Interviewer: The target is an AlpA family transcriptional regulator from Succinatimonas hippei, or possibly one domain of it: MPKEKLLRPKQTAEMLGCGVSTLWRWVKTLDNFPQPKKISSKITVWKESDLLSWIEQKFSKDEFHA

The starting binder is a nanobody, numbered sequentially along its chain: QVQLVESGGGLVQAGGSLRLSCAVSGRTSSVLIVGWFRQAPGKEREFVATILWSSGSTLYADSVKGRFTISRDTAKNMVFLQMNSLKIEDTALYYCAVAERFPLGRERSESAYAYWGQGTQVTVSS

Backbone model:
């Protein structure tokens, strides 16, 4: 089975087109924004699949009403 | 860092079909979306279609919905635009373009795309 790709904060911010401080603000403020996981006391990551799912949702729905 | 080469343009009669190809090379691991845009003489470049590289989800301009289909081949790093039921107003120079960052609602805007090909001409005759 393919391994899940994990992205650190800087990589995640780059993928989302934002700065790292904006990334952390989105974690706290946006509904349904992908939440990071601590894999050790000093290492926090996002699953690429969660990020891609969020991107796909926004790709399809940003311009909809209702 | 990302290079794009379009091909498949040409002359076709109205009602006909063409398939455009876009070969993507260079840093292909960073590609997030690939789009097609077109520019008719004397007009601004306009959005045609775009595809999310990871899933294949698509968006289309209203003027081409039902007639054009964008697709991709991730193994060959290729994107295609199948154009059916062509109209004279589809005559344009067609460009493929890549975004490496999620444009957050600007998927239809050319400003969201960082890399562009040179274009391939499509001419539809009556």
């Amino acid at each position: 089975m393919p391994k899940e790709k994990l992205l650190r904060p800087k990589q995640t911010a780059e993928m989302l087109g934002c700065g790292v401080s904006t990334l952390w603000r989105w974690v706290k403020t946006l509904d349904n924004f992908p939440q990071p996981k601590k894999i050790s006391s000093k290492i926090t990551v996002w699953k690429e699949s969660d990020l891609l799912s969020w991107i796909e949702q926004k790709f399809s729905k940003d311009e909809f009403h209702a | 860092q990302v290079q794009l080469v379009e091909s498949g343009g040409g002359l076709v009669q109205a009602g006909g079909s063409l398939r455009l190809s876009c070969a993507v090379s260079g840093r292909t691991s960073s590609v997030l979306i690939v789009g097609w845009f077109r520019q008719a003489p004397g007009k601004e470049r306009e959005f045609v279609a775009t595809i999310l590289w990871s899933s294949g989800s698509t968006l289309y301009a209203d003027s081409v919905k039902g007639r054009f289909t964008i697709s991709r081949d991730t193994a060959k790093n290729m994107v295609f635009l199948q154009m059916n039921s062509l109209k004279i107003e589809d005559t344009a120079l067609y460009y493929c373009a890549v975004a490496e960052r999620f444009p957050l609602g600007r998927e239809r805007s050319e400003s969201a795309y960082a890399y562009w090909g040179q274009g391939t001409q499509v001419t539809v005759s009556s």

How does it sit?

Designer: No binder here has been made or tested, so structures and outcomes alike are computed. Target Phe59, on a helix, is surrounded by binder Ile33 from CDR1, Thr50, Leu52, Ser57 and Leu59 from CDR2, and Phe102 and Glu107 from CDR3. Binder Ser55 and Ser57 hydrogen-bond to target Glu56, while CDR3 extends toward target Met15 and Trp26. Each candidate is compared with the template, the best design so far.

Interviewer: Take Leu104Met in CDR3, where the leucine rests against target Trp26 and Trp54. What happens?

Designer: It ranks about level, so the template stays. Methionine keeps target Trp26 and trades Trp54 for Phe64, while binder Phe102 loses target Phe59. One hydrophobic arrangement seems as good as the other.

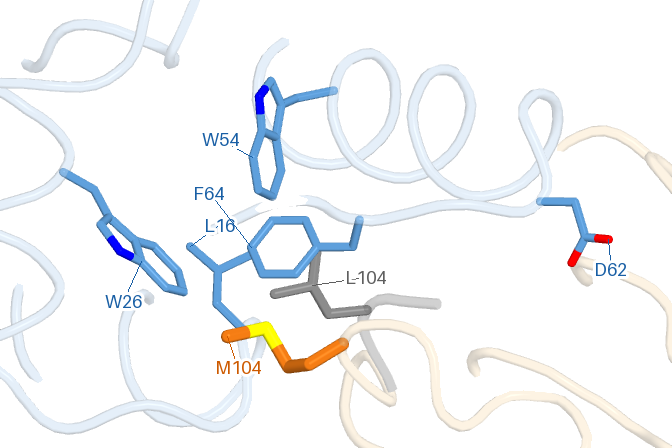
Leu104Met near target Trp26, Trp54 and Phe64, with the old side chain gray, the new one orange and target residues blue. Dashes in these pictures mark polar contacts in a single prediction; only those that persist from model to model count as bonds in the text.

Interviewer: What about Ser54Trp + Ser57Gln + Leu104Asn? Ser54 touches target Leu52, Ser57 bonds to target Glu56 and touches Phe59, and Leu104 meets the two tryptophans.

Designer: Predicted affinity is essentially unchanged, and nothing is kept. The new tryptophan lies against target Leu52 and Ile55 and bonds to Glu56, whose backbone the glutamine also reaches. But the asparagine only grazes the target, and binder Ser55 loses its hydrogen bond. Gains and losses may cancel.

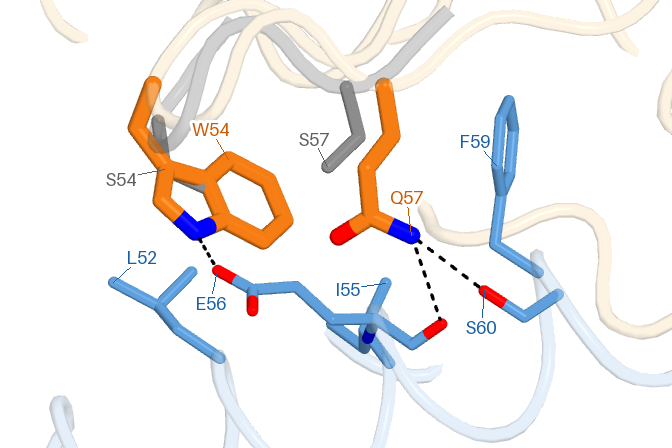
Ser54Trp and Ser57Gln beside target Leu52, Ile55, Glu56 and Phe59.

Interviewer: In Thr58Ile + Arg101Gln + Glu107Gln, Thr58 hardly reaches target Phe59, Arg101 sits on target Gly17, and Glu107 touches Phe59 close to target Asp62. How does it fare?

Designer: It ranks higher and becomes the template. Binder Gln101 adds a hydrogen bond to the backbone of target Glu14, and Gln107 bonds to the backbone of target Lys58 and Phe59. Ile58 stays peripheral. Removing a negative charge near Asp62 plausibly helps, but no single mutation can take the credit.

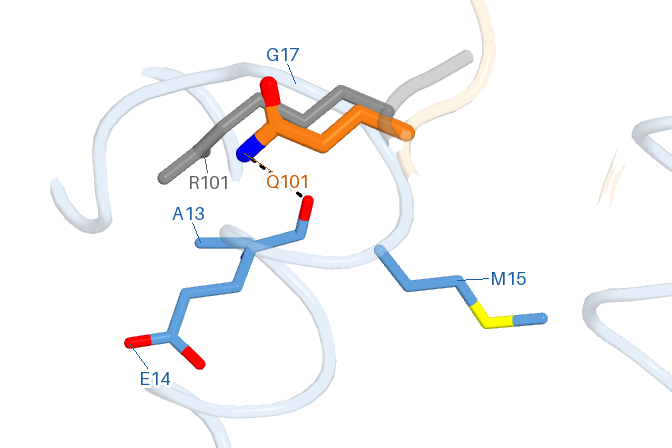
Arg101Gln beside target Glu14, Met15 and Gly17.

Interviewer: Arg108 in CDR3 now forms a salt bridge with target Asp62. What does Arg108Val do?

Designer: Computed binding goes down, so arginine stays. Valine makes no lasting contact, and binder Gln107 loses its bond to target Lys58. A short, uncharged side chain cannot replace the ion pair, which probably explains the drop.

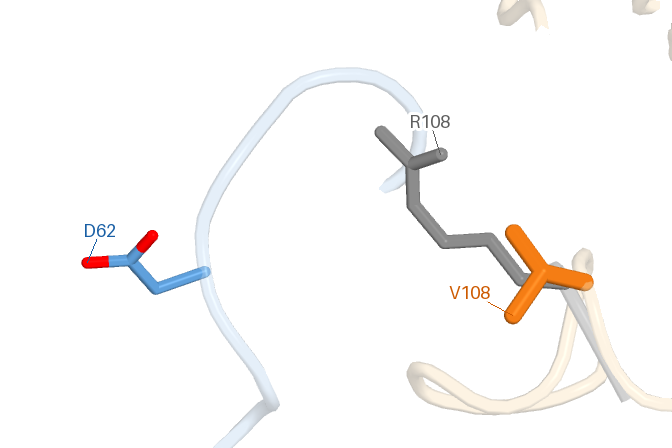
Arg108Val with target Asp62.

Interviewer: And Gln101Ile, at the residue that bonds to target Glu14's backbone and touches Gly17?

Designer: The ranking hardly moves, and glutamine remains. Isoleucine only brushes the target from Glu14 to Gly17, which suggests the hydrogen bond contributes little. Such bonds often merely replace ones made with water.

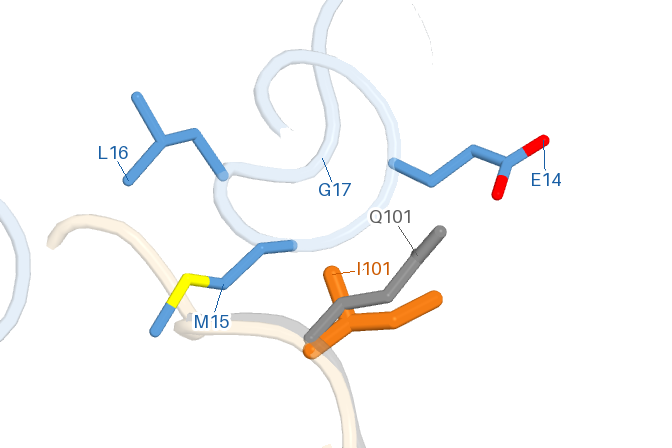
Gln101Ile alongside target Glu14, Met15, Leu16 and Gly17.

Interviewer: Ser55 in CDR2 touches target Glu56 and hydrogen-bonds to it. How does Ser55His compare?

Designer: Predicted affinity rises, and histidine joins the template. Its ring lies against target Leu52 and Glu56. The serine's hydrogen bond goes, as does the one from binder Gln107 to target Lys58, so covering more of the helix appears to outweigh both.

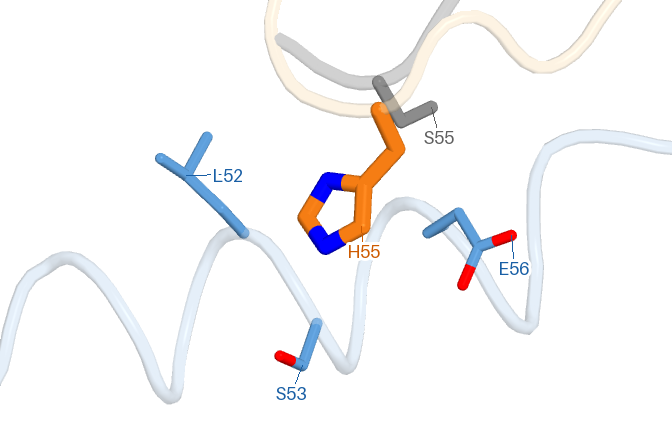
Ser55His near target Leu52, Ser53 and Glu56.

Interviewer: Next door, Ser54 rests on target Leu52. What comes of Ser54Tyr?

Designer: It ranks far lower and is dropped. Tyrosine finds no stable contact, binder His55 loses target Leu52, and binder Leu32 loses target Ile55. Size alone is an unlikely explanation, since an earlier candidate tolerated tryptophan here. That one had different neighbors, including Ser55, so perhaps a ring fits poorly beside His55.

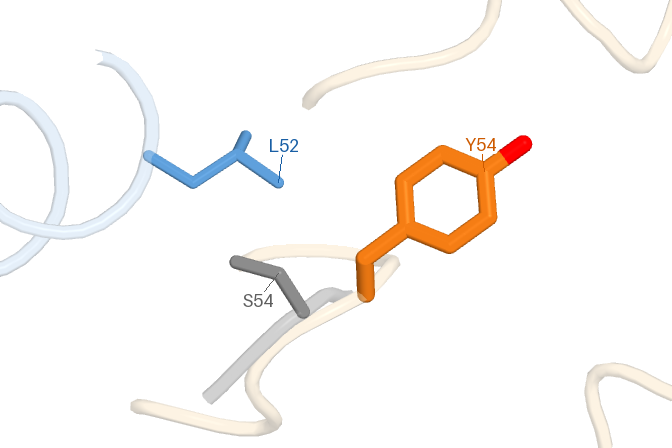
Ser54Tyr with target Leu52.

Interviewer: Consider Leu32Phe in CDR1, where leucine contacts target Ile55.

Designer: That is computed to be strongly unfavorable, and leucine stays. No reliable pose emerges, so there are no new contacts to read. The rigid ring may be too bulky for the space, but that is a guess.

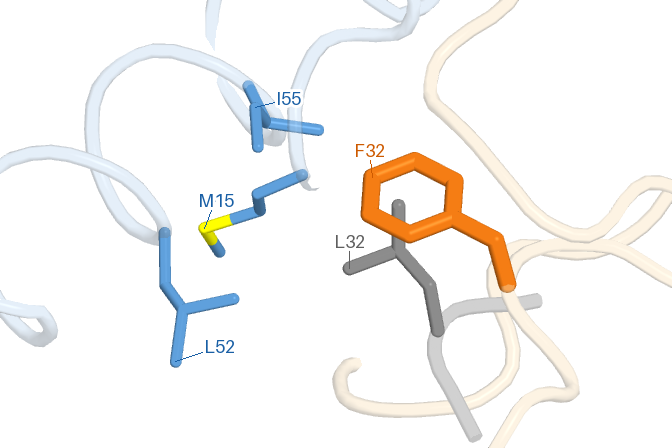
Leu32Phe with target Met15, Leu52 and Ile55.

Interviewer: What of His55Tyr + Ser57Asn + Gly105Thr? His55 covers target Leu52 and Glu56, Ser57 bonds to Glu56 and touches Phe59, and Gly105 skims the target from Lys61 to Phe64.

Designer: Computed binding goes down sharply, leaving the template as it is. The binder's placement becomes uncertain. Larger side chains could crowd the helix, or losing glycine could strain CDR3, but the effects cannot be separated.

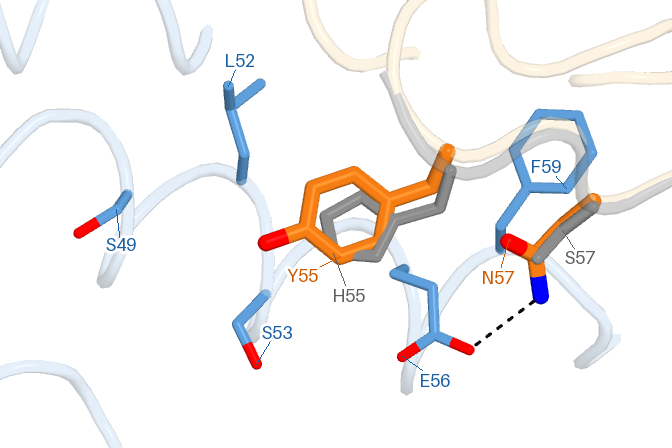
His55Tyr and Ser57Asn with target Leu52, Ser53, Glu56 and Phe59.

Interviewer: Then there is Pro103Met + Leu104Met in CDR3. Pro103 has no regular contact, and in this template Leu104 touches only target Phe64.

Designer: The pair is computed to be favorable and is carried forward. Met104 spans target Trp26, Trp54, Lys58 and Phe64, an aromatic-rich patch suited to a flexible, sulfur-containing chain. Met103 makes no steady contact. Elsewhere, binder Leu59 shifts from target Ser60 to Asp62, and Gln107 loses its remaining backbone bond. Leu104Met alone made no difference in the starting design, so replacing proline may let the loop settle, although the intervening mutations could also matter.

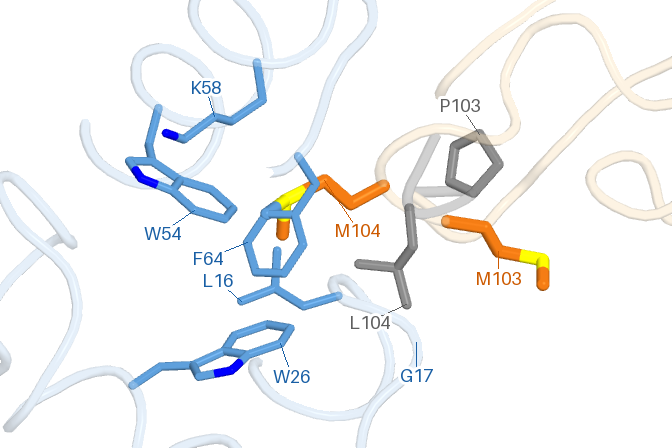
Pro103Met and Leu104Met near target Trp26, Trp54, Lys58 and Phe64.

Interviewer: Thr50 in CDR2 leans on target Phe59. Does Thr50Val change anything?

Designer: Predicted affinity holds about steady, so threonine is retained. Valine touches the same ring, though binder Leu59 loses target Asp62. The two side chains have similar shapes, which seems to matter more than the hydroxyl.

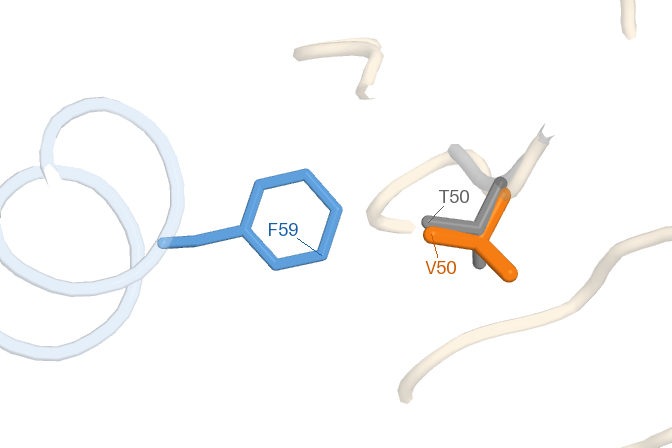
Thr50Val beside target Phe59.

Interviewer: How about Leu32Ala + Ile33Leu, where the old residues meet target Ile55 and Phe59, respectively?

Designer: Predicted affinity falls steeply, and neither is kept. The complex has no dependable pose. Alanine could leave a gap by target Ile55, and leucine's different branching could fit Phe59 poorly; either or both may be responsible.

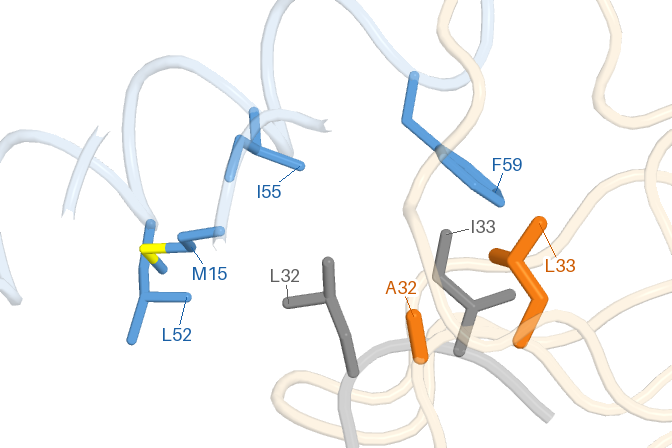
Leu32Ala and Ile33Leu with target Met15, Leu52, Ile55 and Phe59.

Interviewer: The binder's own Leu52, in CDR2, contacts target Ile55, Glu56 and Phe59. What follows from Leu52Gly?

Designer: The candidate ranks far below the template and is set aside. Glycine scarcely reaches target Phe59, and binder Leu32 slips from target Ile55 to Met15. Removing the side chain probably hollows out the hydrophobic center of the interface.

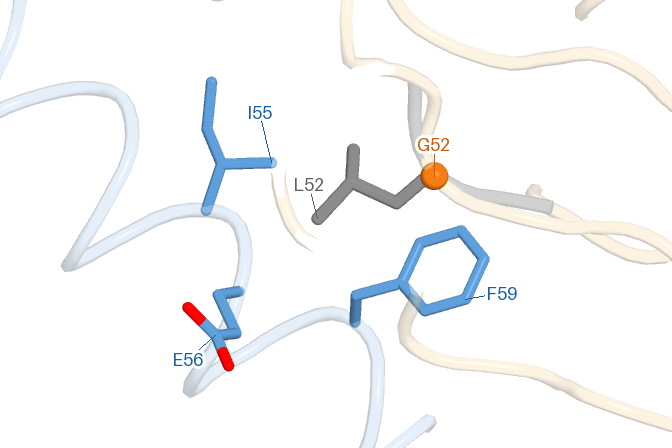
Binder Leu52Gly opposite target Ile55, Glu56 and Phe59.

Interviewer: With Ile33Trp + Ile58Pro + Leu59Gln, Ile33 and Leu59 both touch target Phe59, Leu59 also meets target Asp62, and Ile58 only grazes Phe59. What is the result?

Designer: Computed binding goes down a long way, and the template stands. The tryptophan and glutamine still touch target Phe59, and proline stays marginal, but the Asp62 contact goes and binder Phe102 and Met104 both lose target Lys58. Extra bulk, added polarity or a backbone distorted by proline could each contribute.

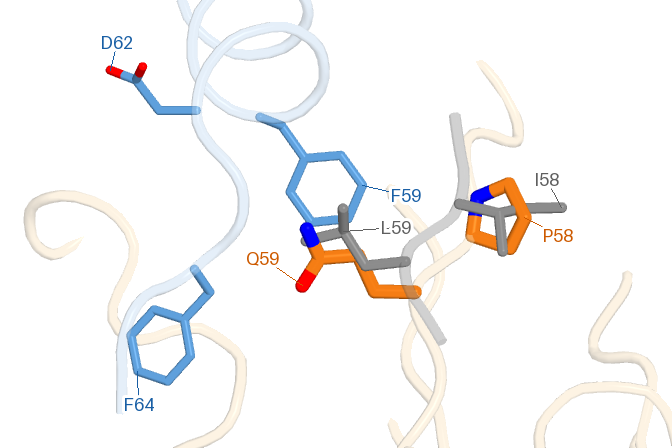
Ile58Pro and Leu59Gln near target Phe59, Asp62 and Phe64.

Interviewer: And His55Ser + Ser57Gly? His55 lies on target Leu52 and Glu56, while Ser57 bonds to Glu56 and rests against it and Phe59.

Designer: It ranks lower and is not adopted. The restored Ser55 bonds to target Glu56, but glycine makes almost no contact, and binder Arg108 exchanges its salt bridge for contact with target Glu63. That fits the earlier preference for histidine, though glycine may share the blame.

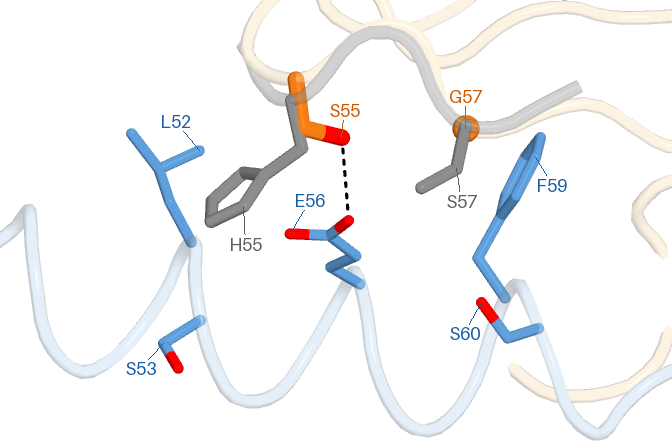
His55Ser and Ser57Gly along target Leu52, Glu56 and Phe59.

Interviewer: Phe102 in CDR3 makes a backbone-to-backbone hydrogen bond with target Met15 and contacts target Trp54, Ile55, Lys58 and Phe59. What about Phe102Val?

Designer: Predicted affinity falls a great deal, so phenylalanine remains. The backbone bond survives, but valine's side chain reaches only target Ile55, and binder Leu32, Ser57 and Leu59 each lose a contact. The ring evidently fills a space that valine cannot.

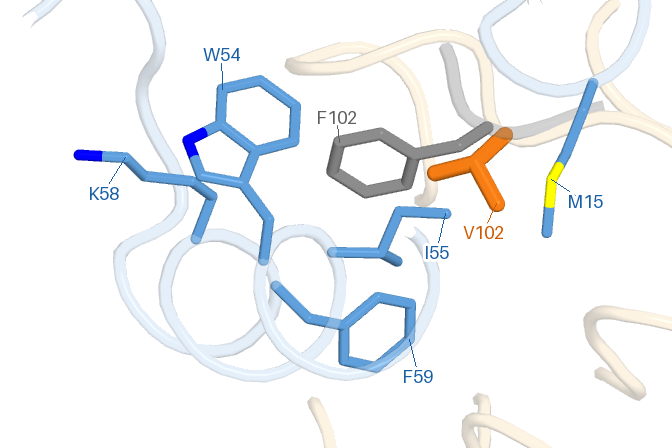
Phe102Val among target Met15, Trp54, Ile55, Lys58 and Phe59.

Interviewer: Ile51 in CDR2 makes only glancing contact with target Phe59. How does Ile51Trp do?

Designer: It is computed to be highly unfavorable and is discarded. Tryptophan is just as peripheral, yet binder Leu32 moves from target Ile55 to Met15, and binder Ser54 loses target Leu52. Position 51 usually faces into a nanobody's fold, so extra bulk may displace the loops.

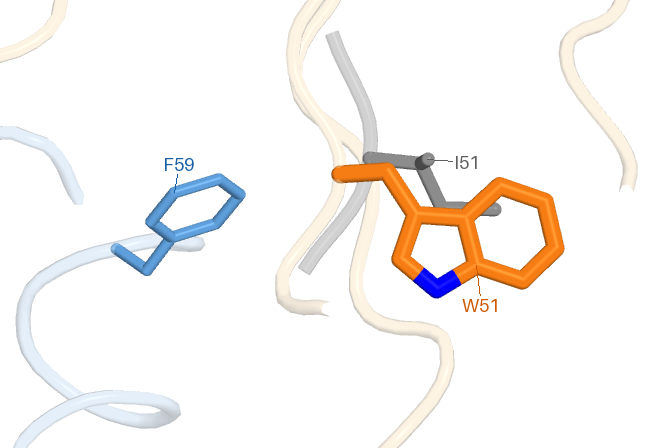
Ile51Trp with target Phe59.

Interviewer: What happens with Ser54Asn + Ser57Glu? Ser54 touches target Leu52, and Ser57 bonds to target Glu56 while touching it and Phe59.

Designer: Computed binding goes down markedly, and both serines stay. Asparagine barely meets target Leu52. The new glutamate keeps the packing but loses the hydrogen bond and puts a negative charge beside target Glu56. Repulsion is a likely cause, though neither mutation appears alone.

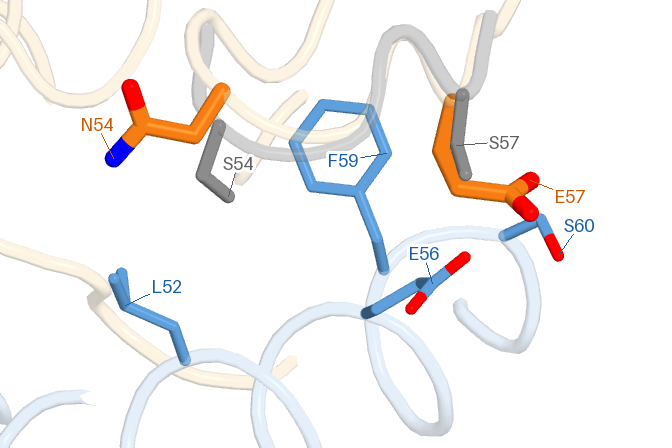
Ser54Asn and Ser57Glu near target Leu52, Glu56 and Phe59.

Interviewer: Which design comes out best overall?

Designer: The one carrying Ser55His + Thr58Ile + Arg101Gln + Pro103Met + Leu104Met + Glu107Gln. It ranks far higher than the start, with a confidently predicted interface.

Its sequence is: QVQLVESGGGLVQAGGSLRLSCAVSGRTSSVLIVGWFRQAPGKEREFVATILWSHGSILYADSVKGRFTISRDTAKNMVFLQMNSLKIEDTALYYCAVAEQFMMGRQRSESAYAYWGQGTQVTVSS

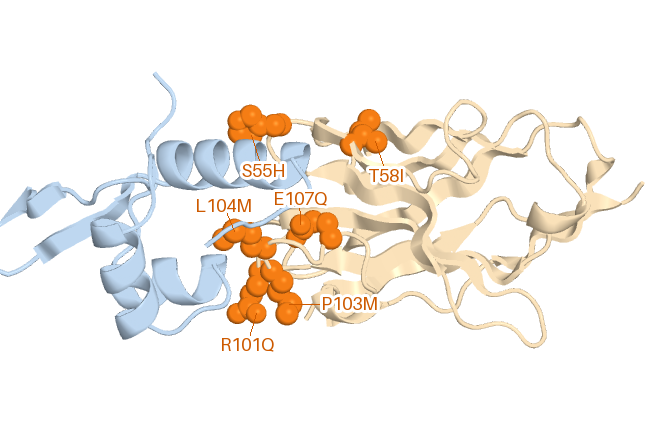
The whole final complex, with the target pale blue, the binder pale orange and side chains that differ from the start as orange spheres.

Interviewer: So what does this target want from a binder?

Designer: The predictions favor a close hydrophobic fit around target Ile55 and Phe59, built from binder Leu32, Ile33, Leu52, Leu59 and the aromatic Phe102, with threonine or valine at 50. They favor binder Met104, alongside Met103, against the target's Trp26, Trp54 and Phe64. The acidic residues seem to want complementary partners: binder His55 and the hydrogen-bonding Ser57 at target Glu56, and positive Arg108 with neutral Gln107 near target Asp62. Binder position 101 is more forgiving.

They argue against shrinking binder Leu52 or Phe102, removing Arg108's charge, and placing large rings at 32 or 51, or tyrosine at 54 beside His55. Negative charges near target Glu56 or Asp62 also look best avoided, though that evidence comes from combined mutations.